# Side-chain swaps in an antibody Fv against ClpXP protease specificity-enhancing factor

The Fv covered a mixed surface on ClpXP protease specificity-enhancing factor: several strands, adjoining loops and short helical stretches, with aromatic and aliphatic side chains set among charged and polar ones.

Target sequence: MDKKKPYLIKAIYDWCLNENTTPFLTVRLNGKSVVPIQFINEAEITLNISASATNGLSFNENDISFKARFNGIEEYLSIDYIEITAIFSKEDGDGLLFEVNTNNESSKQNSYKNSHLKVIK

Starting Fv: VH: EVQLVESGGGLVRPGRSLRLSCTVSGFTISKAAMSWVRQAPGKGLEWISFIRQSGDKITKEYAASVKGRFTISRDDSKNIAYLQMNSLKTEDTAVYYCTRPGQFQIMHSNDQNKDVWGQGTTVTVSS VL: DIQMTQSPSSLSASVGDRVTITCRTSQDINEELAWYQQKPGKAPKLLIFDADDLETGVPSRFSGSGSGTVFTLTISSLQPEDFAAYYCQQNFDASMTFGQGTRLEIK

A model of the two together, with the target as the first chain:
């Protein structure tokens, strides 16, 4: 994993907080992250990680951990940095993309609504 | 694609029972939230029941109007949700919809996150 | 249960009008509110989720706003196909209660 990646993710998250925008986190699931059971077979998910959408959000050494509600039920999530493919502002469409190396077959990426994302290799 | 098809509606006398089925295709029911919503003739929508797995726990919820009389369940091997309706009353007369509520914590990207409704099945409770 | 109160209960309007429907909740639900359209004999159709996010395929004349306990659905220029019933629904907790509905009728 690129050692700068956690710092870059935190920077975009903090930028979203300062701008009162909504940070979205795109995750390509490959067995390292903990997500609700209904999503464990998804190739990729995009999560709202804003303060209003999460409880106890923490940027840890190897993951981002938090609780969030899904259909009114609170669930625990742990997103391993190695599986993060993007962080961006919902409203601005700006942020960062990351390449992810994986042993699993890649699935087709979902389209992003944003044209301002930059890939970090 | 994702489909929900309700069945089991019909005419039934007060005090009797009826079981509605919701046959699901295009996704795995055991990993989804499922809900029943009804609409009495000329009236608004009324949520009546919810079932979801959260971790190892299955959560069921009921509206006060049906609690103790209706039971939501699912058969994961058949991919079917059920609503067992006991002690039926005339005020239970409605079109019953099976739904999969949308998952809005997730930016919508595939059919598993989308709000889905069946066509409805009619239950008439009268003497 | 979270109580949902819509206003008005019914509304008459002409094609081209701007209309606003209000939903009030009995407690703070953040932004976790959906708006549905229902035409006679049909299942409800999702228009807006998370208070202000437009569902795919829904015309841009529909918009939502609000947070906390007061939410609005706005149709900026009514079309003939918009005459229907409209419902708000909270999805903050598992009980997913609906508002009582607003009938939008042609004048």
């Amino acid at each position: 994993m690129d050692k700068k990646k956690p710092y870059l993710i935190k920077a975009i998250y903090d930028w979203c907080l300062n701008e009162n925008t909504t940070p979205f986190l795109t995750v390509r699931l490959n067995g390292k992250s903990v997500v609700p059971i209904q999503f464990i077979n998804e190739a990729e998910i995009t999560l709202n990680i804003s303060a209003s959408a999460t409880n106890g959000l923490s940027f840890n050494e190897n993951d981002i951990s938090f609780k969030a509600r899904f259909n009114g039920i609170e669930e625990y999530l742990s997103i391993d940095y190695i599986e993060i493919t993007a962080i961006f502002s919902k409203e601005d469409g700006d942020g960062l993309l990351f390449e992810v190396n994986t042993n699993n077959e890649s699935s087709k990426q979902n389209s992003y609504k944003n044209s301002h994302l930059k890939v970090i290799k | 694609e994702v489909q929900l098809v309700e069945s089991g509606g019909g005419l039934v006398r007060p005090g009797r029972s009826l079981r509605l089925s919701c046959t699901v295709s295009g996704f795995t029911i055991s990993k989804a939230a499922m809900s029943w919503v009804r609409q009495a003739p000329g009236k608004g929508l009324e949520w009546i029941s919810f079932i979801r797995q959260s971790g190892d726990k299955i959560t069921k919820e009921y509206a006060a109007s049906v609690k103790g009389r209706f039971t939501i369940s699912r058969d994961d091997s058949k991919n079917i949700a059920y609503l067992q309706m006991n002690s039926l009353k005339t005020e239970d007369t409605a079109v019953y919809y099976c739904t999969r509520p949308g998952q809005f914590q997730i930016m919508h990207s595939n059919d598993q996150n989308k709000d889905v409704w069946g066509q409805g099945t009619t239950v008439t409770v009268s003497s | 249960d979270i109580q949902m109160t819509q206003s008005p209960s019914s509304l008459s309007a002409s094609v081209g009008d701007r209309v606003t429907i209000t939903c009030r909740t009995s407690q703070d639900i953040n932004e976790e509110l959906a708006w549905y359209q229902q035409k006679p004999g049909k299942a409800p159709k999702l228009l807006i989720f998370d208070a202000d996010d437009l569902e795919t395929g829904v015309p841009s004349r529909f918009s939502g706003s609000g947070s906390g306990t007061v939410f609005t659905l706005t149709i900026s220029s009514l079309q003939p196909e918009d005459f229907a019933a409209y419902y708000c629904q909270q999805n903050f907790d598992a009980s997913m209660t609906f508002g009582q509905g607003t009938r939008l009728e042609i004048k």

All structures here were predicted, and every verdict on binding was computed from their interfaces rather than measured. Binder residues carry HC (heavy chain) or LC (light chain), and unprefixed residues belong to the target. Numbering is sequential along each chain, not by an antibody scheme. Each variant was built on and compared with the parent sequence, the best design at that point.

## HC R52L

HC R52L was expected to leave affinity about unchanged. The CDR-H2 arginine had hydrogen-bonded to Q38 and the F70 backbone, formed a salt bridge with E75, and lain against F70, I73 and E75. Leucine kept only the I73 packing, and side-chain contacts elsewhere with E42 and R69 also lapsed. Nonpolar contact with I73 may therefore have mattered more than the polar network. The swap was not kept.

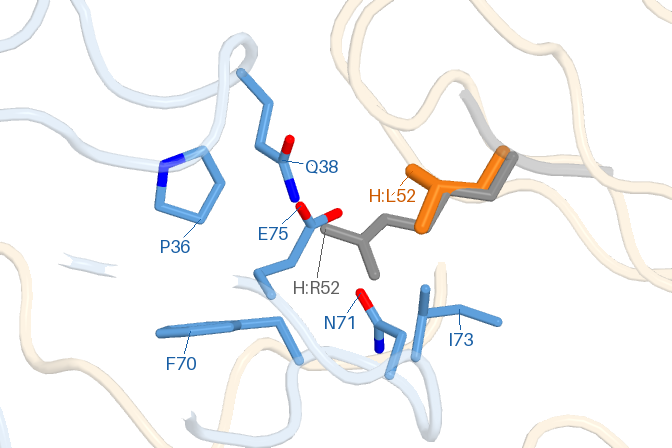
HC R52L beside P36, Q38, F70, N71, I73 and E75, with the old side chain gray, the new one orange and target residues blue. Dashes in these pictures mark polar contacts in a single prediction; the text goes by what most predictions agree on, which may be fewer bonds.

## HC N110D

In CDR-H3, HC N110D was computed to be roughly neutral. Asparagine had hydrogen-bonded to E42, whereas aspartate, which has no side-chain donor, found no stable partner. That bond appeared dispensable in this setting, and the parent sequence stood.

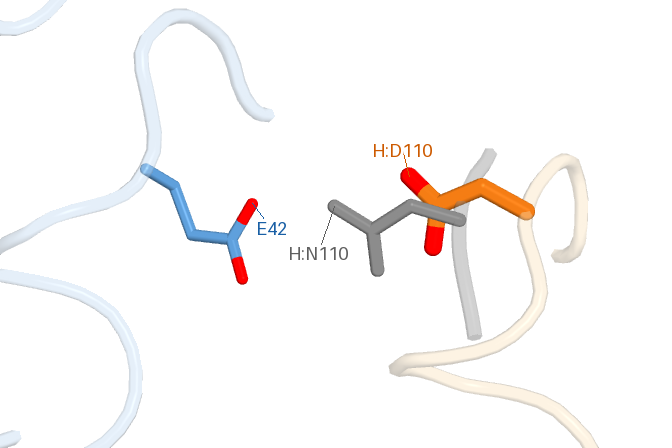
HC N110D next to target E42.

## HC R52P

The swap HC R52P was expected to reduce affinity sharply. The variant could not be placed reliably on the target, so what became of the arginine's contacts with Q38, F70, I73 and E75 was unknown. Since leucine had been tolerated, proline's constrained backbone and missing amide hydrogen may have distorted CDR-H2. Arginine stayed.

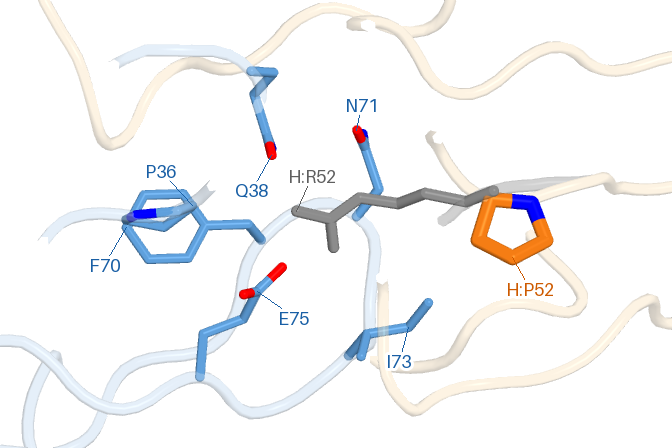
HC R52P laid onto the parent's pose, with P36, Q38, F70, N71, I73 and E75.

## HC F50W/N113I

Together, HC F50W/N113I were computed to be strongly unfavorable. In the parent, HC F50 had rested against N71 and I73, while HC N113 only grazed F39. No trustworthy binding geometry emerged for the variant. The larger indole might have crowded the N71 loop, but neither swap was tested alone, and both were dropped.

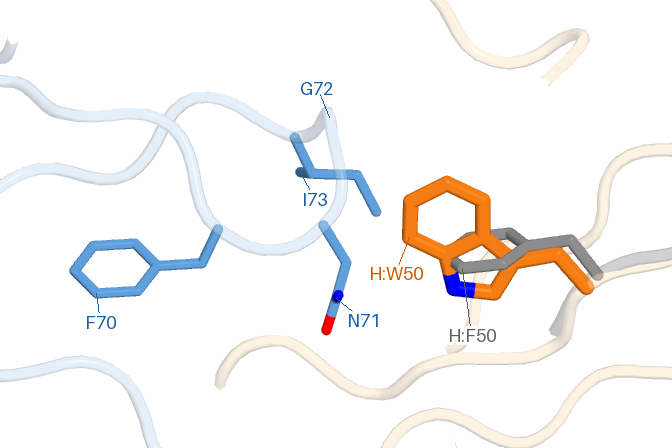
HC F50W superimposed on the parent's pose, near F70, N71, G72 and I73.

## HC S109K/LC F92W

The pair HC S109K/LC F92W was expected to enhance affinity. HC S109 had lacked a steady partner, and the lysine just reached E44. In CDR-L3, tryptophan preserved both the backbone hydrogen bond to R69 and the packing against it. The HC N110 bond to E42 and the LC E32 salt bridge with R69 were lost.

A broader aromatic face suits an arginine, and a positive charge suits the acidic patch around E44, so either swap could have contributed. Both entered the parent sequence.

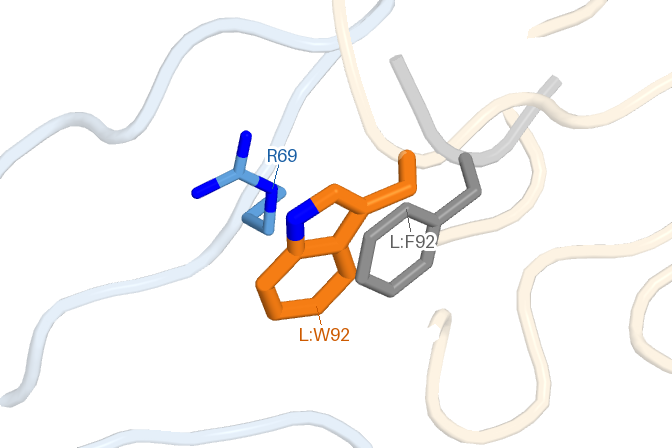
LC F92W alongside target R69.

## LC D93E

LC D93E made little difference to the expected affinity. Aspartate and glutamate each brushed R69 and G72, so the extra methylene preserved the charge without adding an interaction. The parent kept its aspartate.

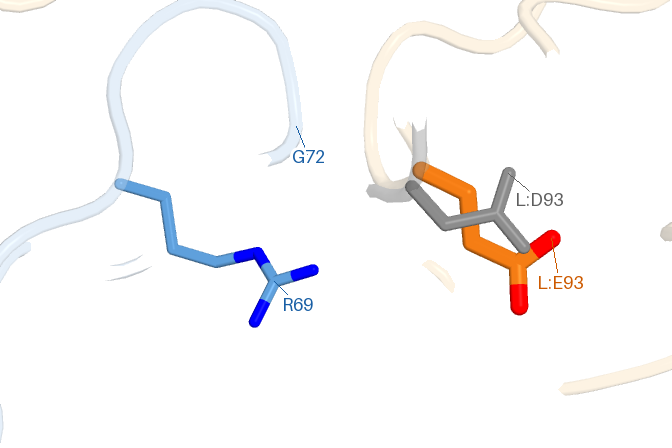
LC D93E with target R69 and G72.

## HC P101E/LC A94Q

Combining HC P101E with LC A94Q was computed to be highly unfavorable. Both original residues had lightly touched N71, and LC A94 also G72, but the variant gave no dependable model of the complex. Longer polar side chains may not have fitted so near the target loop, or losing proline may have loosened CDR-H3. The effects could not be separated, and neither swap was retained.

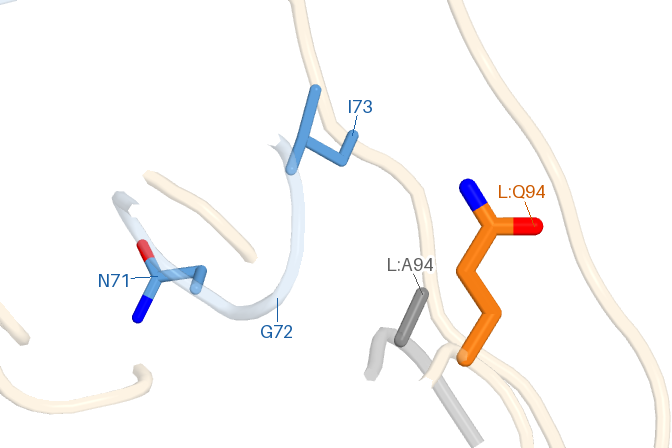
LC A94Q overlaid on the parent's pose, beside N71, G72 and I73.

## HC Q105Y

HC Q105Y was expected to reduce affinity greatly. This CDR-H3 glutamine had made a main-chain hydrogen bond with N48, bonded to the backbones of N48 and A53, and packed against A68 and F70. Tyrosine lay against F39 and F70 with none of those bonds. HC Q103 also lost its bond to N71, and HC M107 its contact with F88. Aromatic packing apparently could not replace an amide matched to exposed backbone, and the variant was set aside.

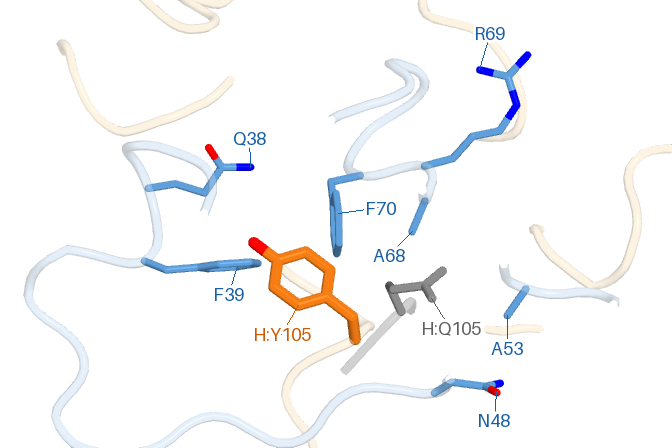
HC Q105Y among Q38, F39, N48, A53, A68, R69 and F70.

## HC Q105L

At the same position, HC Q105L was computed to be very unfavorable, and it too was discarded. The model settled on no reliable pose. Leucine is close to glutamine in size but has no hydrogen-bonding group on its side chain. Taken with the tyrosine result, this suggested that the site by N48 and A53 depended on the amide.

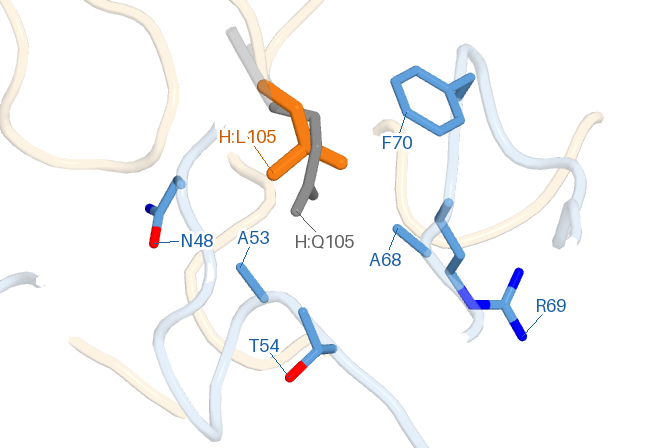
HC Q105L with N48, A53, T54, A68, R69 and F70.

## LC E32Y

In CDR-L1, LC E32Y was computed to be favorable. The glutamate had paired with R69 in the starting design but had no lasting contact in the current parent. Tyrosine packed against R69, giving that arginine a second aromatic neighbor alongside LC W92. Trading an idle charge for a ring capable of cation–π interaction plausibly explained the gain. The swap was carried forward.

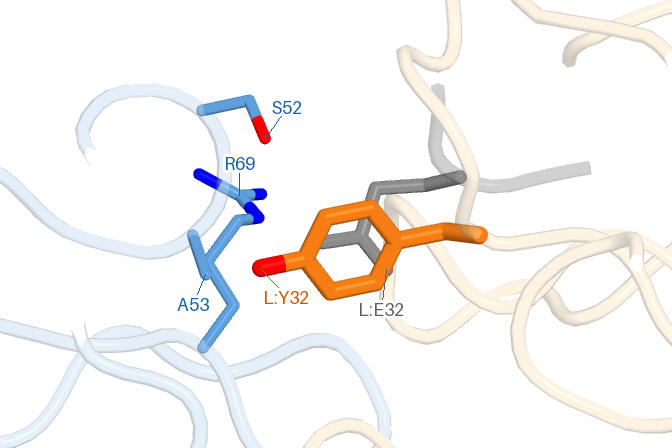
LC E32Y near target S52, A53 and R69.

## HC R52Q

With HC R52Q, affinity was expected to fall steeply. Arginine's bonds to Q38 and the F70 backbone, its E75 salt bridge and its I73 packing gave way to a hydrogen bond with N71. HC G102 lost its own backbone bond to N71, and new contacts from HC M107 to K90 and LC Y32 to the A53 backbone did not compensate.

Loss of charge seemed an incomplete explanation, because leucine had been tolerated, albeit in an earlier parent. Glutamine may instead have suffered from leaving I73 and disturbing the bonding around N71. Arginine was retained.

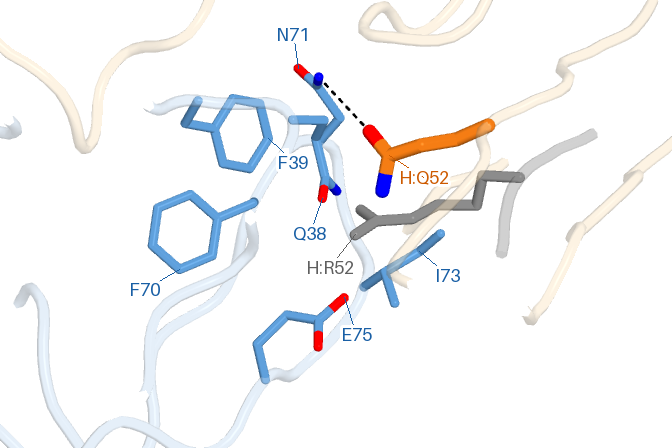
HC R52Q amid Q38, F39, F70, N71, I73 and E75.

## HC Q103Y/LC N91Y

The double swap HC Q103Y/LC N91Y was computed to be unfavorable. HC Q103 had hydrogen-bonded to Q38 and N71 while resting on F39, whereas tyrosine only packed against Q38 and F39. LC N91 had skimmed N71 and G72, and its replacement skimmed G72 alone. HC R52 also lost its bond to Q38. A thinner polar network was a possible cause, though neither swap could be singled out, and the parent was unchanged.

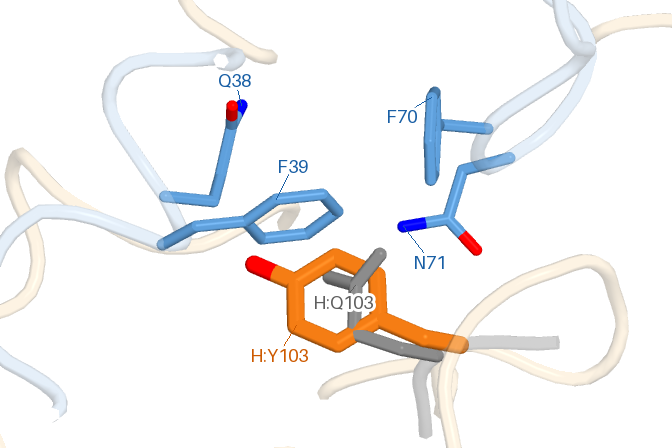
HC Q103Y beside Q38, F39, F70 and N71.

## LC M96H

LC M96H, in CDR-L3, was expected to enhance affinity. Methionine had simply packed against N71, and histidine kept that contact while adding a hydrogen bond to the N71 backbone. HC A33 lost its packing on N71, and HC Q103 its bond to that residue. A compact ring able both to pack and to bond seemed to outweigh those losses, and this variant became the parent sequence.

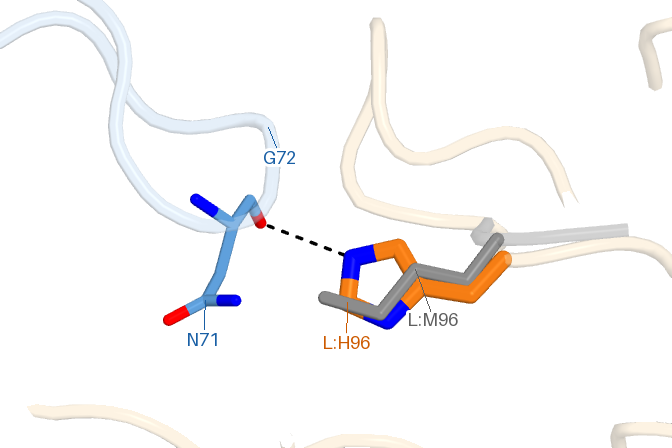
LC M96H next to target N71 and G72.

## HC N110K/LC W92Y

HC N110K/LC W92Y was expected to reduce affinity. In the current parent HC N110 had regained its bond to E42, and lysine made no steady contact despite its complementary charge. LC Y92 engaged R69 in the same ways as tryptophan, while HC A33 and HC Q103 recovered their N71 contacts. Either the smaller ring or the lysine could have been responsible, and the contacts did not settle which. Both were dropped.

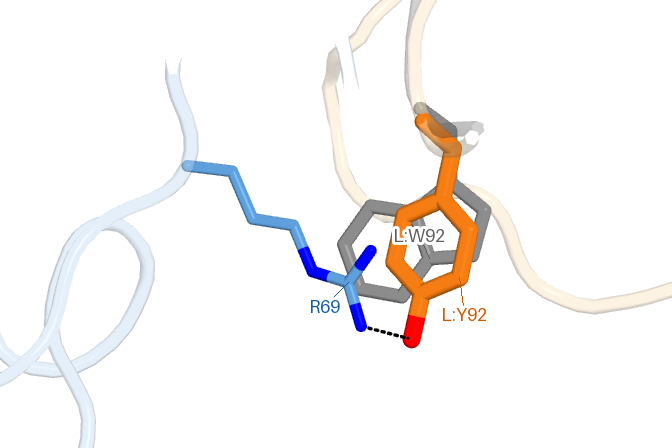
LC W92Y with target R69.

## HC N110Y

The single swap HC N110Y was computed to be unfavorable. Tyrosine gave up the E42 bond and found no replacement. Although HC Q103 regained its bond to N71, it no longer packed against Q38, HC K31 left I37, and HC K109 lost the salt bridge it had by then formed with E44. Since aspartate had earlier shed the E42 bond at no clear cost, these wider shifts were the likelier cause. Asparagine stayed.

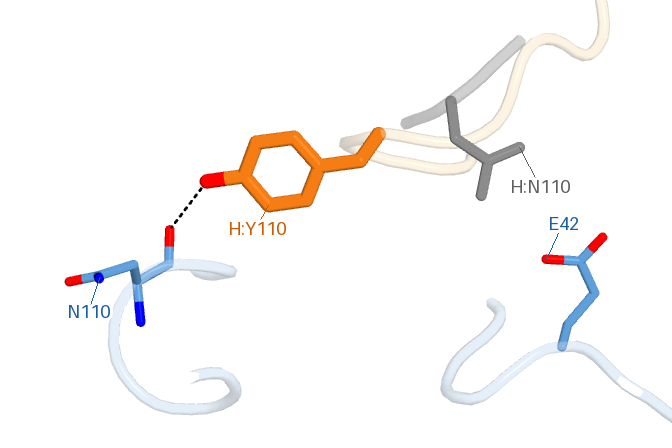
HC N110Y with E42 and the target's own N110.

## HC Q53R

For HC Q53R, the computed effect was about neutral. The CDR-H2 glutamine had scarcely reached I37, and arginine packed against it more fully. The added contact brought no evident predicted benefit, and the swap was not adopted.

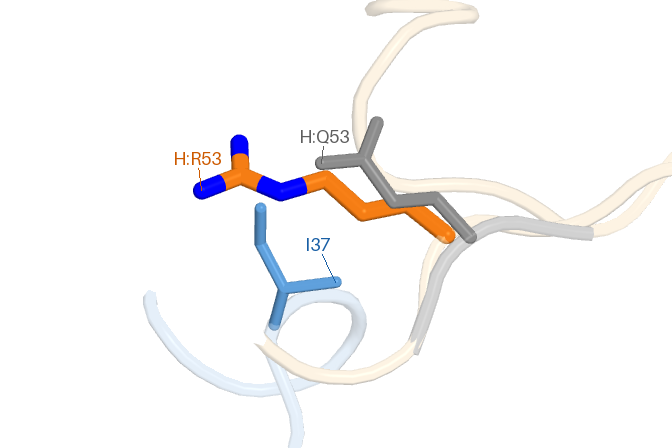
HC Q53R beside target I37.

## HC M107P

HC M107P was expected to reduce affinity. Methionine had lain across F24, T46 and F88 while its main chain hydrogen-bonded with that of T46. Proline still touched F24 and T46 but lost F88 and the backbone bond. Nearby, HC Q105 lost its bonds to N48 and HC I106 its contact with L47, which gains at N71 and E75 did not offset. Lacking an amide hydrogen, proline probably disrupted the pairing of CDR-H3 with this target strand. Methionine was kept.

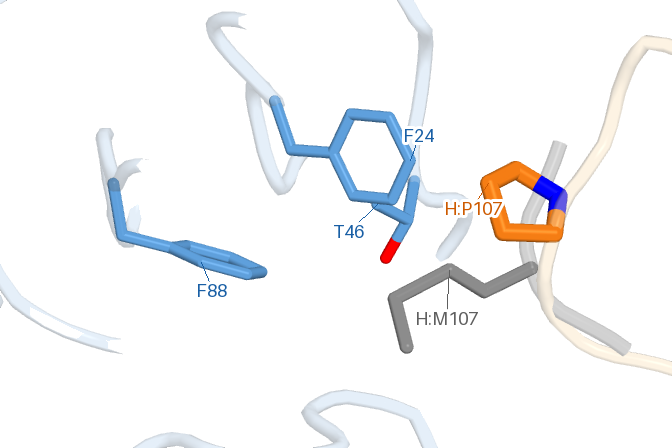
HC M107P against F24, T46 and F88.

## The resulting design: HC S109K with LC E32Y/F92W/M96H

The best design overall carried HC S109K and LC E32Y/F92W/M96H. Together these swaps were expected to enhance affinity greatly over the starting Fv, and the interface was predicted with confidence.

Final Fv: VH: EVQLVESGGGLVRPGRSLRLSCTVSGFTISKAAMSWVRQAPGKGLEWISFIRQSGDKITKEYAASVKGRFTISRDDSKNIAYLQMNSLKTEDTAVYYCTRPGQFQIMHKNDQNKDVWGQGTTVTVSS VL: DIQMTQSPSSLSASVGDRVTITCRTSQDINEYLAWYQQKPGKAPKLLIFDADDLETGVPSRFSGSGSGTVFTLTISSLQPEDFAAYYCQQNWDASHTFGQGTRLEIK

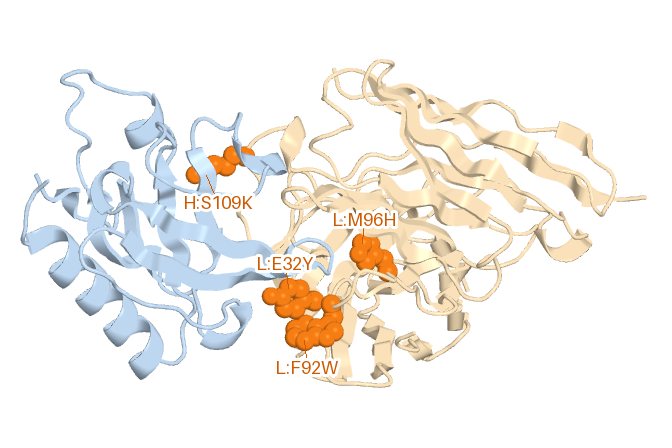
The whole final complex, with the target pale blue, the binder pale orange and side chains that differ from the start as orange spheres.

## What the predictions favored for this target

Along the target strand from T46 to N48, the predictions favored a CDR-H3 able to pair backbone to backbone. Glutamine at HC 105 supplied a hydrogen-bonding amide, while HC I106 and HC M107 covered the hydrophobic F39, L47, F24 and F88. At the neighboring acidic patch, HC K109 paired with E44 and HC N110 with E42.

Around R69, they favored aromatic side chains: tyrosine at LC 32 and tryptophan at LC 92, although the latter's gain was seen only together with HC S109K. At the N71 loop they favored histidine at LC 96, which both packed and bonded to backbone. HC 52 fared best with a side chain that lay against I73, either arginine or, in the starting design, leucine.

The models argued against proline at HC 52 or HC 107, glutamine at HC 52, leucine or tyrosine at HC 105, and tyrosine at HC 110. Larger residues near N71, at HC 50, HC 101, HC 103, LC 91 and LC 94, also looked best avoided, though that evidence came only from paired swaps.